# Fitting a nanobody to an archaeal acyl-CoA thioesterase

How does a binder grip a surface where greasy side chains lie among charges and hydroxyl groups? This site on an archaeal acyl-CoA thioesterase, built mostly from strands and loops, poses that problem: covering hydrocarbon is favorable, but any polar group stripped of water needs a new partner.

Target sequence: MFSSTTEQRVYYADTDHGGVAYYASYLRRFEVGRTELLRELGIEQGELDREGILLPVVEVKCEYKSPALYNDIILIETSIMKIGNKSITFSYGILRKEGRKLLAQGHTVNVFAKGTSSTEIPPDIRKKLEKS

Starting nanobody: QVQLQESGGGLVQAGGSLRLSCTYSGQTLDVSHVGWFRQAPGKERETVATIMISIGLTQYADAVKGRFTISRDNAKDTVYLEMNSLKPEDTAVYYCASRGIDSSRNTYDNWGQGTQVTVSS

Folding the sequences together gives this model.
């Protein structure tokens, strides 16, 4: 199972009135995780840009298990769950590093797109994804 | 540092079942993934199944899909491999291995001693 782990701190700006992380901060952390996973596979923004390809999110699910708190160190564990014809499904676990407690989990479905239309995963990209 | 110990191997007739257990200890909070691997004589070691400890996400080799099930019990720091419909080609030494949280990207760096599984025809 190919996966990537990224460490981040929860800052006060990431939290609401009670020091609990905002929902939106989790979506940004998912993006960080999948960006780093793809980079580790040799798939970077420059490569996608050269082909005129975007990777928009078309579906997201986030399940909140326990709050992430101000000054927590969190781990973002990202894996590829499924490689479709035009899409990738990424799975995410967000843990508090201390004690390795699961704080949130979820997935995104990202579609390969040129302009406003979906496209098949480019063969060179598919090869990198399937090497994992 | 993480130590892993396999158990549950043995001799079984084709079509039979076995349950392997892997208990890990030491710095267990550093374990992100556990996998089962196997090596038959004269062959390269191959991945059988892996599990992500945090969320329970699993992956299987094509050869074992539908016959083997990997699972975890985080309260016991234990991972299982339920092996059903066993075939002679499943005969191998089975290893449990772990991958850490921080820097062992897709690399399993802690390995057990292995347990022999022999499937007779």
């Amino acid at each position: 199972m190919f996966s990537s782990t990224t460490e981040q701190r929860v800052y006060y700006a990431d939290t609401d009135h009670g020091g609990v992380a905002y929902y939106a901060s989790y979506l940004r952390r998912f993006e960080v995780g999948r960006t780093e996973l793809l980079r580790e596979l040799g798939i970077e923004q420059g490569e996608l840009d050269r082909e005129g390809i975007l990777l928009p999110v078309v579906e997201v699910k986030c399940e909140y298990k326990s709050p992430a708190l101000y000054n927590d160190i969190i781990l973002i564990e990202t894996s590829i769950m499924k490689i479709g014809n035009k899409s990738i499904t990424f799975s995410y676990g967000i843990l508090r590093k201390e004690g390795r407690k699961l704080l949130a989990q979820g997935h995104t479905v990202n579609v390969f797109a040129k302009g406003t239309s979906s496209t098949e995963i480019p063969p060179d990209i598919r090869k990198k994804l399937e090497k994992s | 540092q993480v130590q892993l110990q396999e158990s549950g191997g043995g001799l079984v007739q084709a079509g039979g079942s076995l349950r392997l257990s892997c208990t890990y200890s030491g710095q267990t909070l550093d374990v992100s993934h556990v996998g089962w691997f196997r090596q038959a004589p004269g062959k390269e070691r191959e991945t059988v199944a892996t599990i992500m400890i945090s969320i329970g996400l699993t992956q299987y080799a094509d050869a074992v899909k539908g016959r083997f099930t990997i699972s975890r019990d985080n309260a016991k720091d234990t991972v299982y491999l339920e092996m059903n419909s066993l075939k002679p080609e499943d005969t191998a030494v089975y290893y449990c291995a772990s991958r850490g949280i921080d820097s062992s990207r897709n690399t399993y760096d802690n390995w057990g001693q292995g347990t022999q599984v022999t499937v007779s025809s």

Every structure here is predicted, and every outcome is computed from those models rather than measured. Numbering runs sequentially along each chain, without an antibody scheme.

At the start, the nanobody uses all three binding loops. CDR1 meets target S3, G99 and R100; CDR2 covers a patch including target M1, E77, M81 and L95; and CDR3 reaches target M1, S3, E40 and R100. Each step makes substitutions in the best nanobody so far, the incumbent, and is judged against it.

## Step 1: T58→I and Q59→L

What happens when two polar CDR2 residues turn hydrophobic?

Result: The modelled interface deteriorates, and the incumbent stays. Binder T58 only grazes target M1, whereas Q59 rests against it and hydrogen-bonds to its backbone. Leucine's side chain cannot form that bond, a possible cause, but the variant has no reliable placement to inspect.

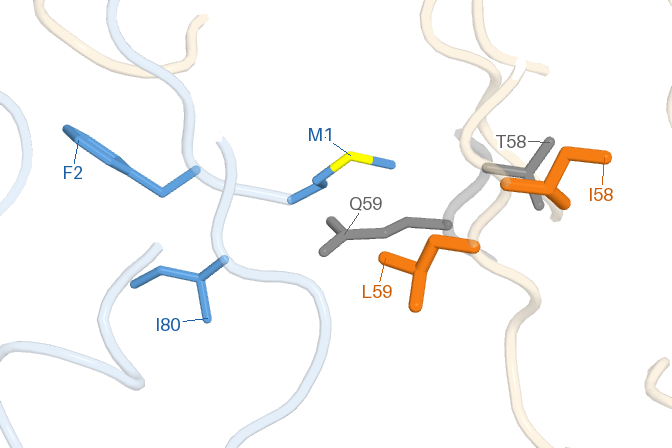
Q59→L and T58→I near target M1, F2 and I80, with old side chains gray, new ones orange and target residues blue. Dashes in these pictures mark polar contacts in a single prediction; the text counts only contacts that most of the models share.

## Step 2: L57→P, G100→A, D102→Y and T107→I

How does a CDR2 proline fare alongside three CDR3 substitutions?

Result: The set is dropped because the modelled interface deteriorates. Of the original residues, only L57 makes steady contact, against target M1 and M81. Proline could shrink that contact and constrain the loop, though the variant's position is uncertain and no substitution is isolated.

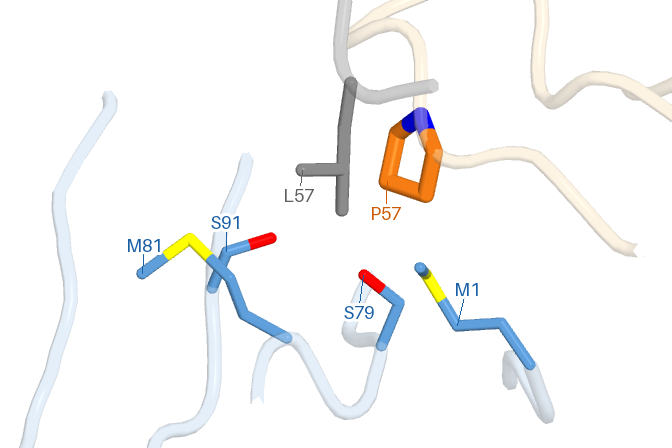
L57→P beside target M1, S79, M81 and S91.

## Step 3: L29→Y, S32→Q, T58→V and N106→A

What comes of enlarging two CDR1 residues while removing polar groups from CDR2 and CDR3?

Result: The modelled interface holds about level, so the incumbent remains. Binder Q32 improves on serine's reach, hydrogen-bonding to target S3 and T5 and touching E77. Binder Y29 keeps the backbone bond to target R100 but leaves target G99, while binder positions 58 and 106 stay peripheral. Elsewhere, binder H33 gains contact with target M1 as binder Q59 loses its bond there. Gains and losses may cancel.

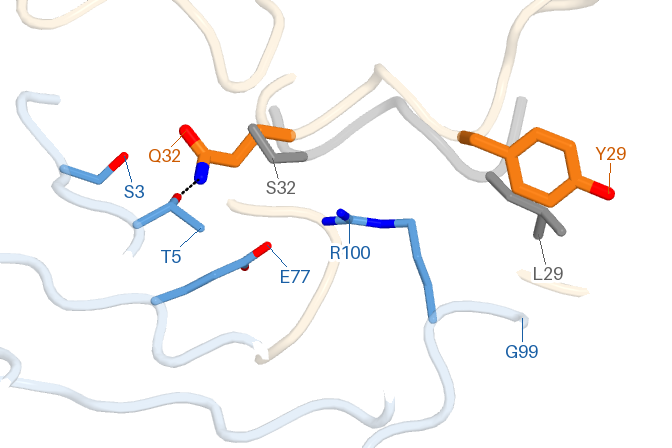
S32→Q and L29→Y with target S3, T5, E77, G99 and R100.

## Step 4: L57→F and I101→R

Does the site suit an aromatic ring in CDR2 and a positive charge in CDR3?

Result: With this pair the modelled interface deteriorates, and neither is kept. In the incumbent, L57 lies against target M1 and M81, and I101 against target R100. Two arginines might repel, or the ring might crowd the methionines; the variant is too uncertainly placed to tell.

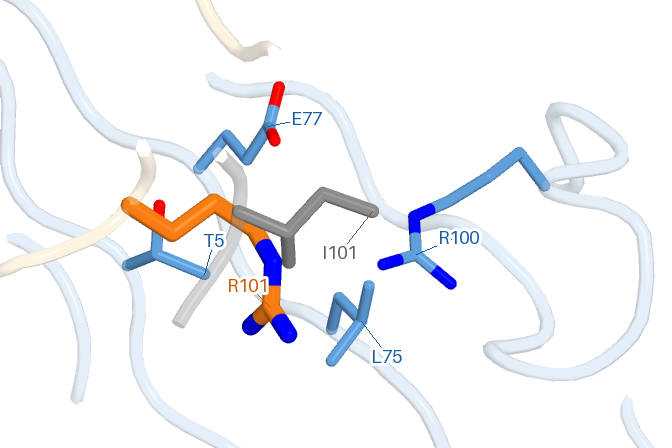
I101→R near target T5, L75, E77 and R100.

## Step 5: L29→A, S32→G, S54→E and N106→F

What if CDR1 is trimmed, CDR2 gains an acid and CDR3 gains a ring?

Result: The modelled interface deteriorates, leaving the incumbent in place. Binder S54 hydrogen-bonds to target E77, so glutamate there could bring like charges together. Shortening binder L29 might also cost its contact with target G99. Without a dependable model of the complex, both ideas remain inferences.

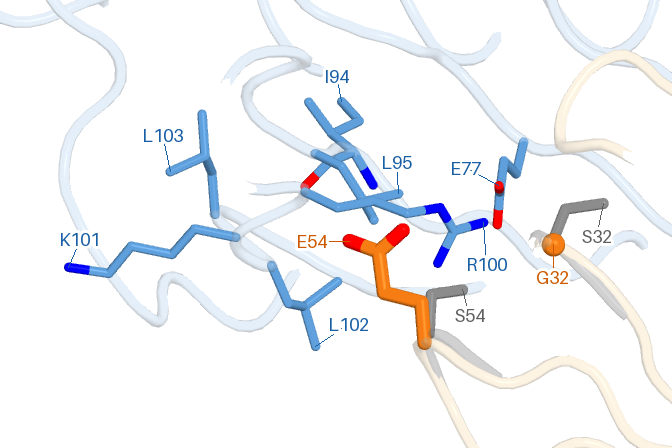
S54→E and S32→G, laid onto the earlier design's pose, near target E77, L95 and R100.

## Step 6: L29→N, S54→W, L57→K and I101→L

How does the interface respond when two leucines turn polar, a serine becomes tryptophan and an isoleucine shifts its branch?

Result: The incumbent stands, as the modelled interface deteriorates. All four original residues touch the target. Tryptophan may be too bulky beside target E77 and L95, and lysine brings charge toward target M1 and M81, but no trustworthy arrangement emerges to test either explanation.

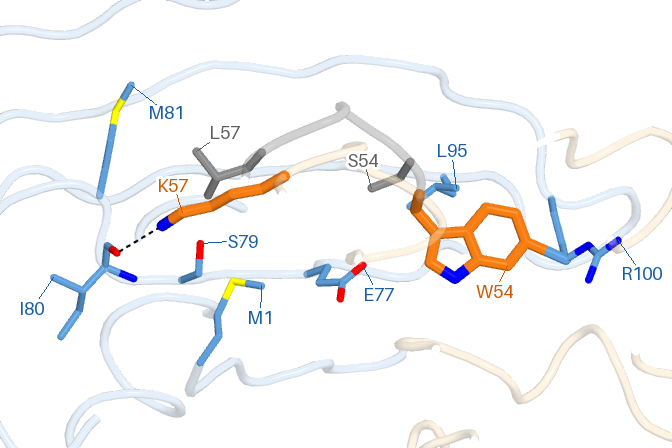
S54→W and L57→K among target M1, E77, M81 and L95.

## Step 7: I55→T and R105→G

What follows from a smaller, polar residue in CDR2 and the removal of a CDR3 side chain?

Result: The modelled interface improves, and this variant becomes the incumbent. Binder I55 touches target Y92, L102 and Q105; threonine retains only Q105. Binder G105 trades arginine's salt bridge to target E40 for a backbone-to-backbone hydrogen bond with target S3.

Elsewhere, target R100 gains a salt bridge from binder D30 and packing from L29. Binder H33 meets target M1, while binder M52 loosens from target E77. Glycine may let the backbones approach and the nanobody resettle, although the two substitutions cannot be credited separately.

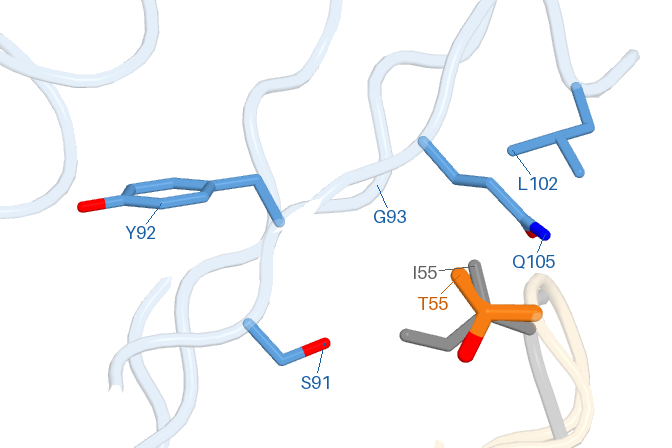
I55→T beside target Y92, L102 and Q105.

## Step 8: M52→I

Does it matter if a flexible CDR2 methionine becomes a branched isoleucine?

Result: On this substitution alone the modelled interface improves, and I52 is carried forward. Methionine merely brushes target M1, E77 and S79, whereas isoleucine settles against M1, plausibly because its stiffer shape fits there. Binder N106 also gains a bond to the backbone of target S132, though binder H33 loses its packing and R99 its hydrogen bond with target M1.

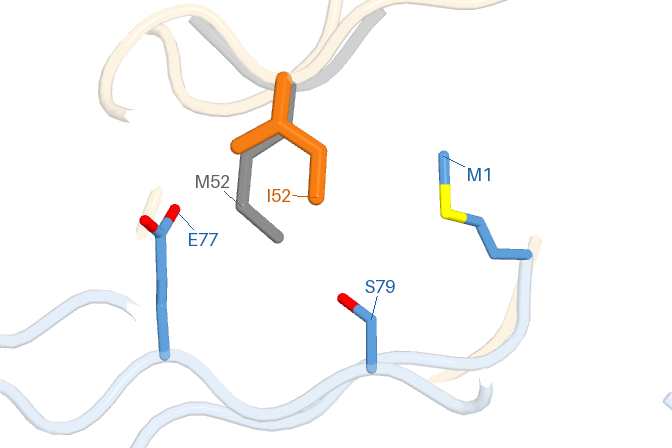
M52→I with target M1, E77 and S79.

## Step 9: I52→L and G105→S

What about leucine at that CDR2 position, with serine in CDR3?

Result: The modelled interface deteriorates, so both are discarded. Binder L52 leans on target E77 instead of M1, and binder S105 lacks glycine's backbone bond to target S3. Binder I101 and N106 gain contacts, but the salt bridge from binder D30 to target R100 is among the losses. Either substitution could be shifting the loops.

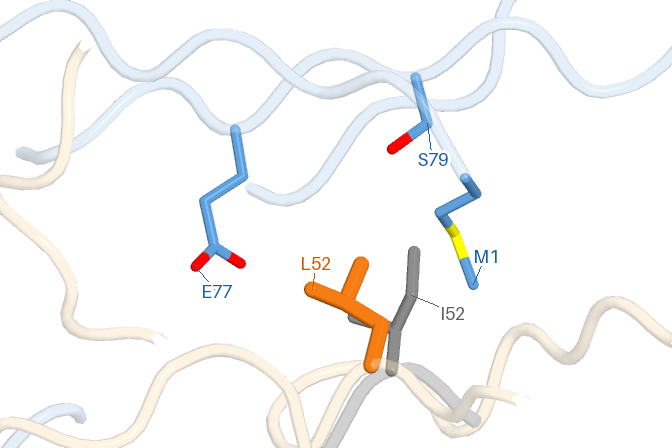
I52→L with target M1, E77 and S79.

## Step 10: G100→D, D102→Y, S104→K and D109→E

How does CDR3 fare with rearranged charges and a tyrosine?

Result: All four enter the incumbent, because the modelled interface improves. Where binder D102 has no steady partner, tyrosine hydrogen-bonds to target E7 and lies against E7 and L75. A ring tipped with a hydroxyl suits such a mixed patch. Binder K104 rests against target E40, replacing serine's bond to E40 and contact with target S4, and binder I101 gains target T5. Binder positions 100 and 109 remain unengaged.

Tyrosine is a plausible contributor, but it is not isolated, and it also appears in the rejected step 2.

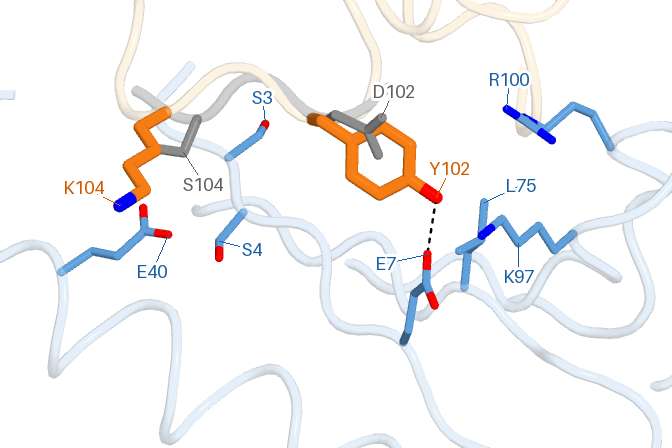
S104→K and D102→Y near target S4, E7, E40 and L75.

## Step 11: I52→V

What difference does one carbon fewer make in CDR2?

Result: The modelled interface deteriorates, and isoleucine stays. Valine still touches target M1, but binder N106 loses a hydrogen bond to the backbone of target F2. The smaller side chain may support this end of the target less well, though the contacts do not show how.

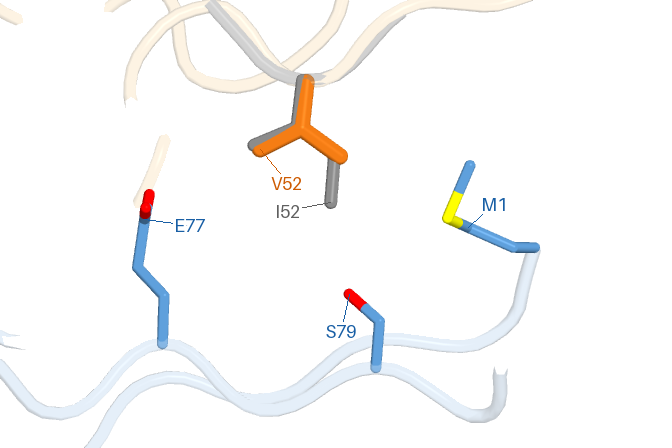
I52→V with target M1, E77 and S79.

## Step 12: L57→V, D100→A, K104→R and G105→R

What happens when a CDR2 leucine shortens and CDR3 grows more positive?

Result: The modelled interface deteriorates sharply, and nothing is kept. Binder V57 retains target M81 but loses M1. Neither arginine finds a steady partner, so the contact from binder 104 to target E40 disappears, while binder 100 stays unengaged. Binder I101 also leaves target T5. Lost packing in both loops may be responsible.

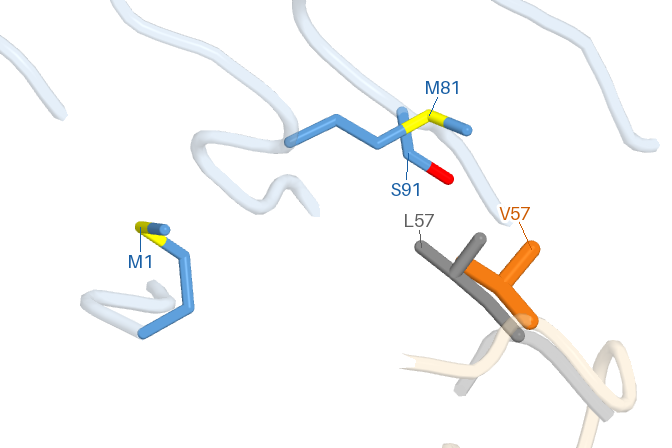
L57→V beside target M1, M81 and S91.

## Step 13: R99→P

How does proline behave near the start of CDR3?

Result: By a wide margin the modelled interface deteriorates, so R99 remains. Arginine hydrogen-bonds to the backbone of target S3; proline has no donor and makes no steady contact. CDR1 also loses its bond to target S3 and its packing and salt bridge with target R100, despite new contacts in the other loops. The missing bond, a distorted backbone or both could explain this spread.

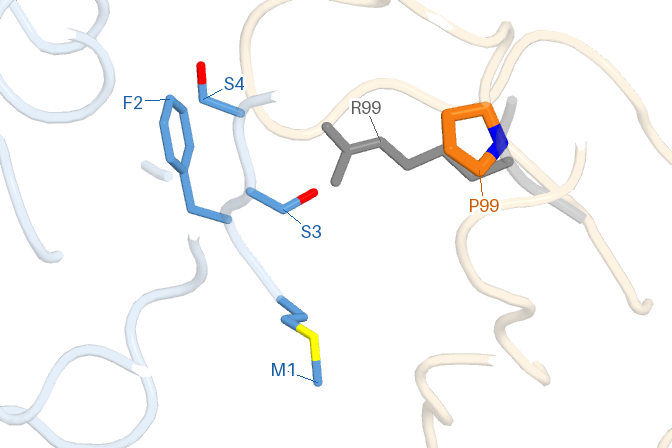
R99→P near target M1, F2, S3 and S4.

## Step 14: L57→I and G105→A

Does moving a methyl group in CDR2 and adding one in CDR3 register?

Result: The modelled interface deteriorates greatly, and the incumbent holds. Like valine, binder I57 keeps target M81 but loses M1, suggesting that leucine's shape helps span both. Binder A105 presses against target F2, which glycine only skims, and binder N106 loses its bond to that residue's backbone. Either substitution may carry the cost.

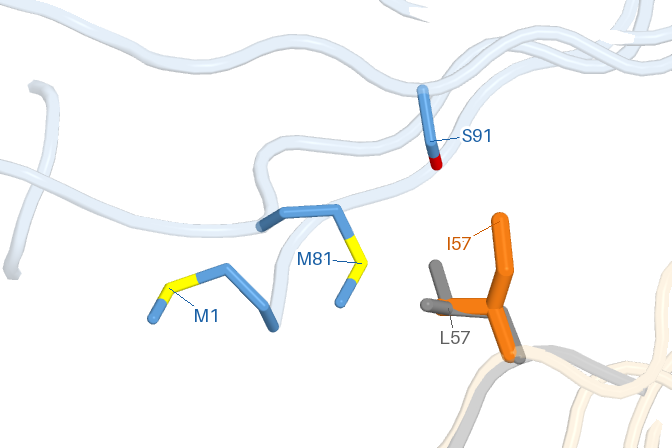
L57→I beside target M1, M81 and S91.

## Step 15: I52→Q, R99→L, I101→D and G105→L

What if two isoleucines turn polar while two CDR3 positions take leucine?

Result: This variant is rejected, as the modelled interface deteriorates severely. In the incumbent, I52 meets target M1, R99 bonds to target S3, and I101 nestles among target T5, L75 and E77. Aspartate would probably be unwelcome beside that leucine and glutamate, but the variant cannot be placed with confidence.

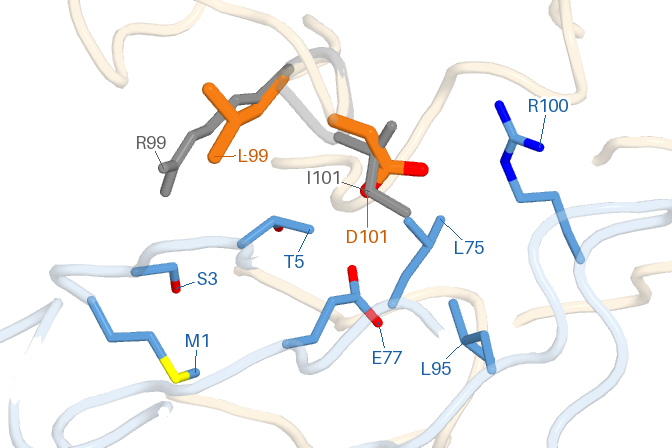
I101→D and R99→L, laid onto the earlier design's pose, near target S3, T5, L75 and E77.

## Step 16: S54→R, Q59→Y, R99→Y and N106→R

How do CDR2 and CDR3 fare with a new arginine and tyrosine apiece?

Result: The modelled interface deteriorates steeply, and the incumbent is retained. Binder R54 keeps target L95 and trades a bond to target E77 for one to the backbone of target R100. Binder R106 lies against target F2 and S132, while both tyrosines make only glancing contact. The bonds from binder 59, 99 and 106 to the target backbone all vanish, which may outweigh the gains.

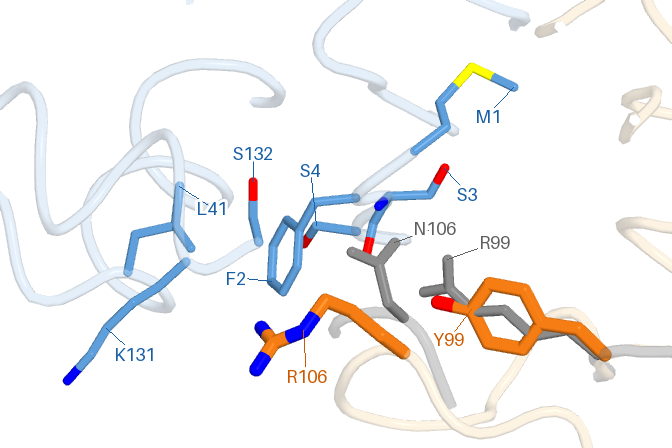
N106→R and R99→Y near target M1, F2, S3 and S132.

## The final design

The best design comes from step 10 and carries M52→I, I55→T, G100→D, D102→Y, S104→K, R105→G and D109→E. Its modelled interface improves greatly on the start, and the prediction is moderately confident.

Final nanobody: QVQLQESGGGLVQAGGSLRLSCTYSGQTLDVSHVGWFRQAPGKERETVATIIISTGLTQYADAVKGRFTISRDNAKDTVYLEMNSLKPEDTAVYYCASRDIYSKGNTYENWGQGTQVTVSS

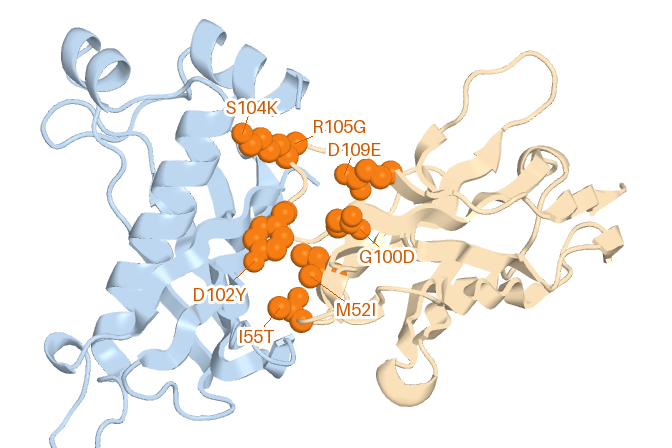
The final complex, with the target pale blue, the binder pale orange and side chains that differ from the start as orange spheres.

## What this target wants from a binder

The predictions favor closely fitted hydrocarbon around the target's methionines: binder I52 against target M1, and binder L57 spanning target M1 and M81. Isoleucine at 52 outperforms both methionine and valine in direct comparisons.

They also favor polar side chains that bond to the target backbone, with binder R99, Q59 and N106 reaching target S3, M81 and F2 respectively. Of these, only R99 is tested alone.

Along the strands, the favored design sets hydrophobic I101 and aromatic Y102 against target T5, E7 and L75, and offers the small hydroxyl side chain of S54 to target E77. Binder L29 and acidic D30 hold target R100, while glycine at binder 105 appears to leave room for a close approach.

The predictions argue against proline at binder 99 and valine at 52. More tentatively, since the evidence comes from combined substitutions, they discourage replacing binder L57, adding a side chain at 105, placing charge at 101, or putting bulk or charge at 54.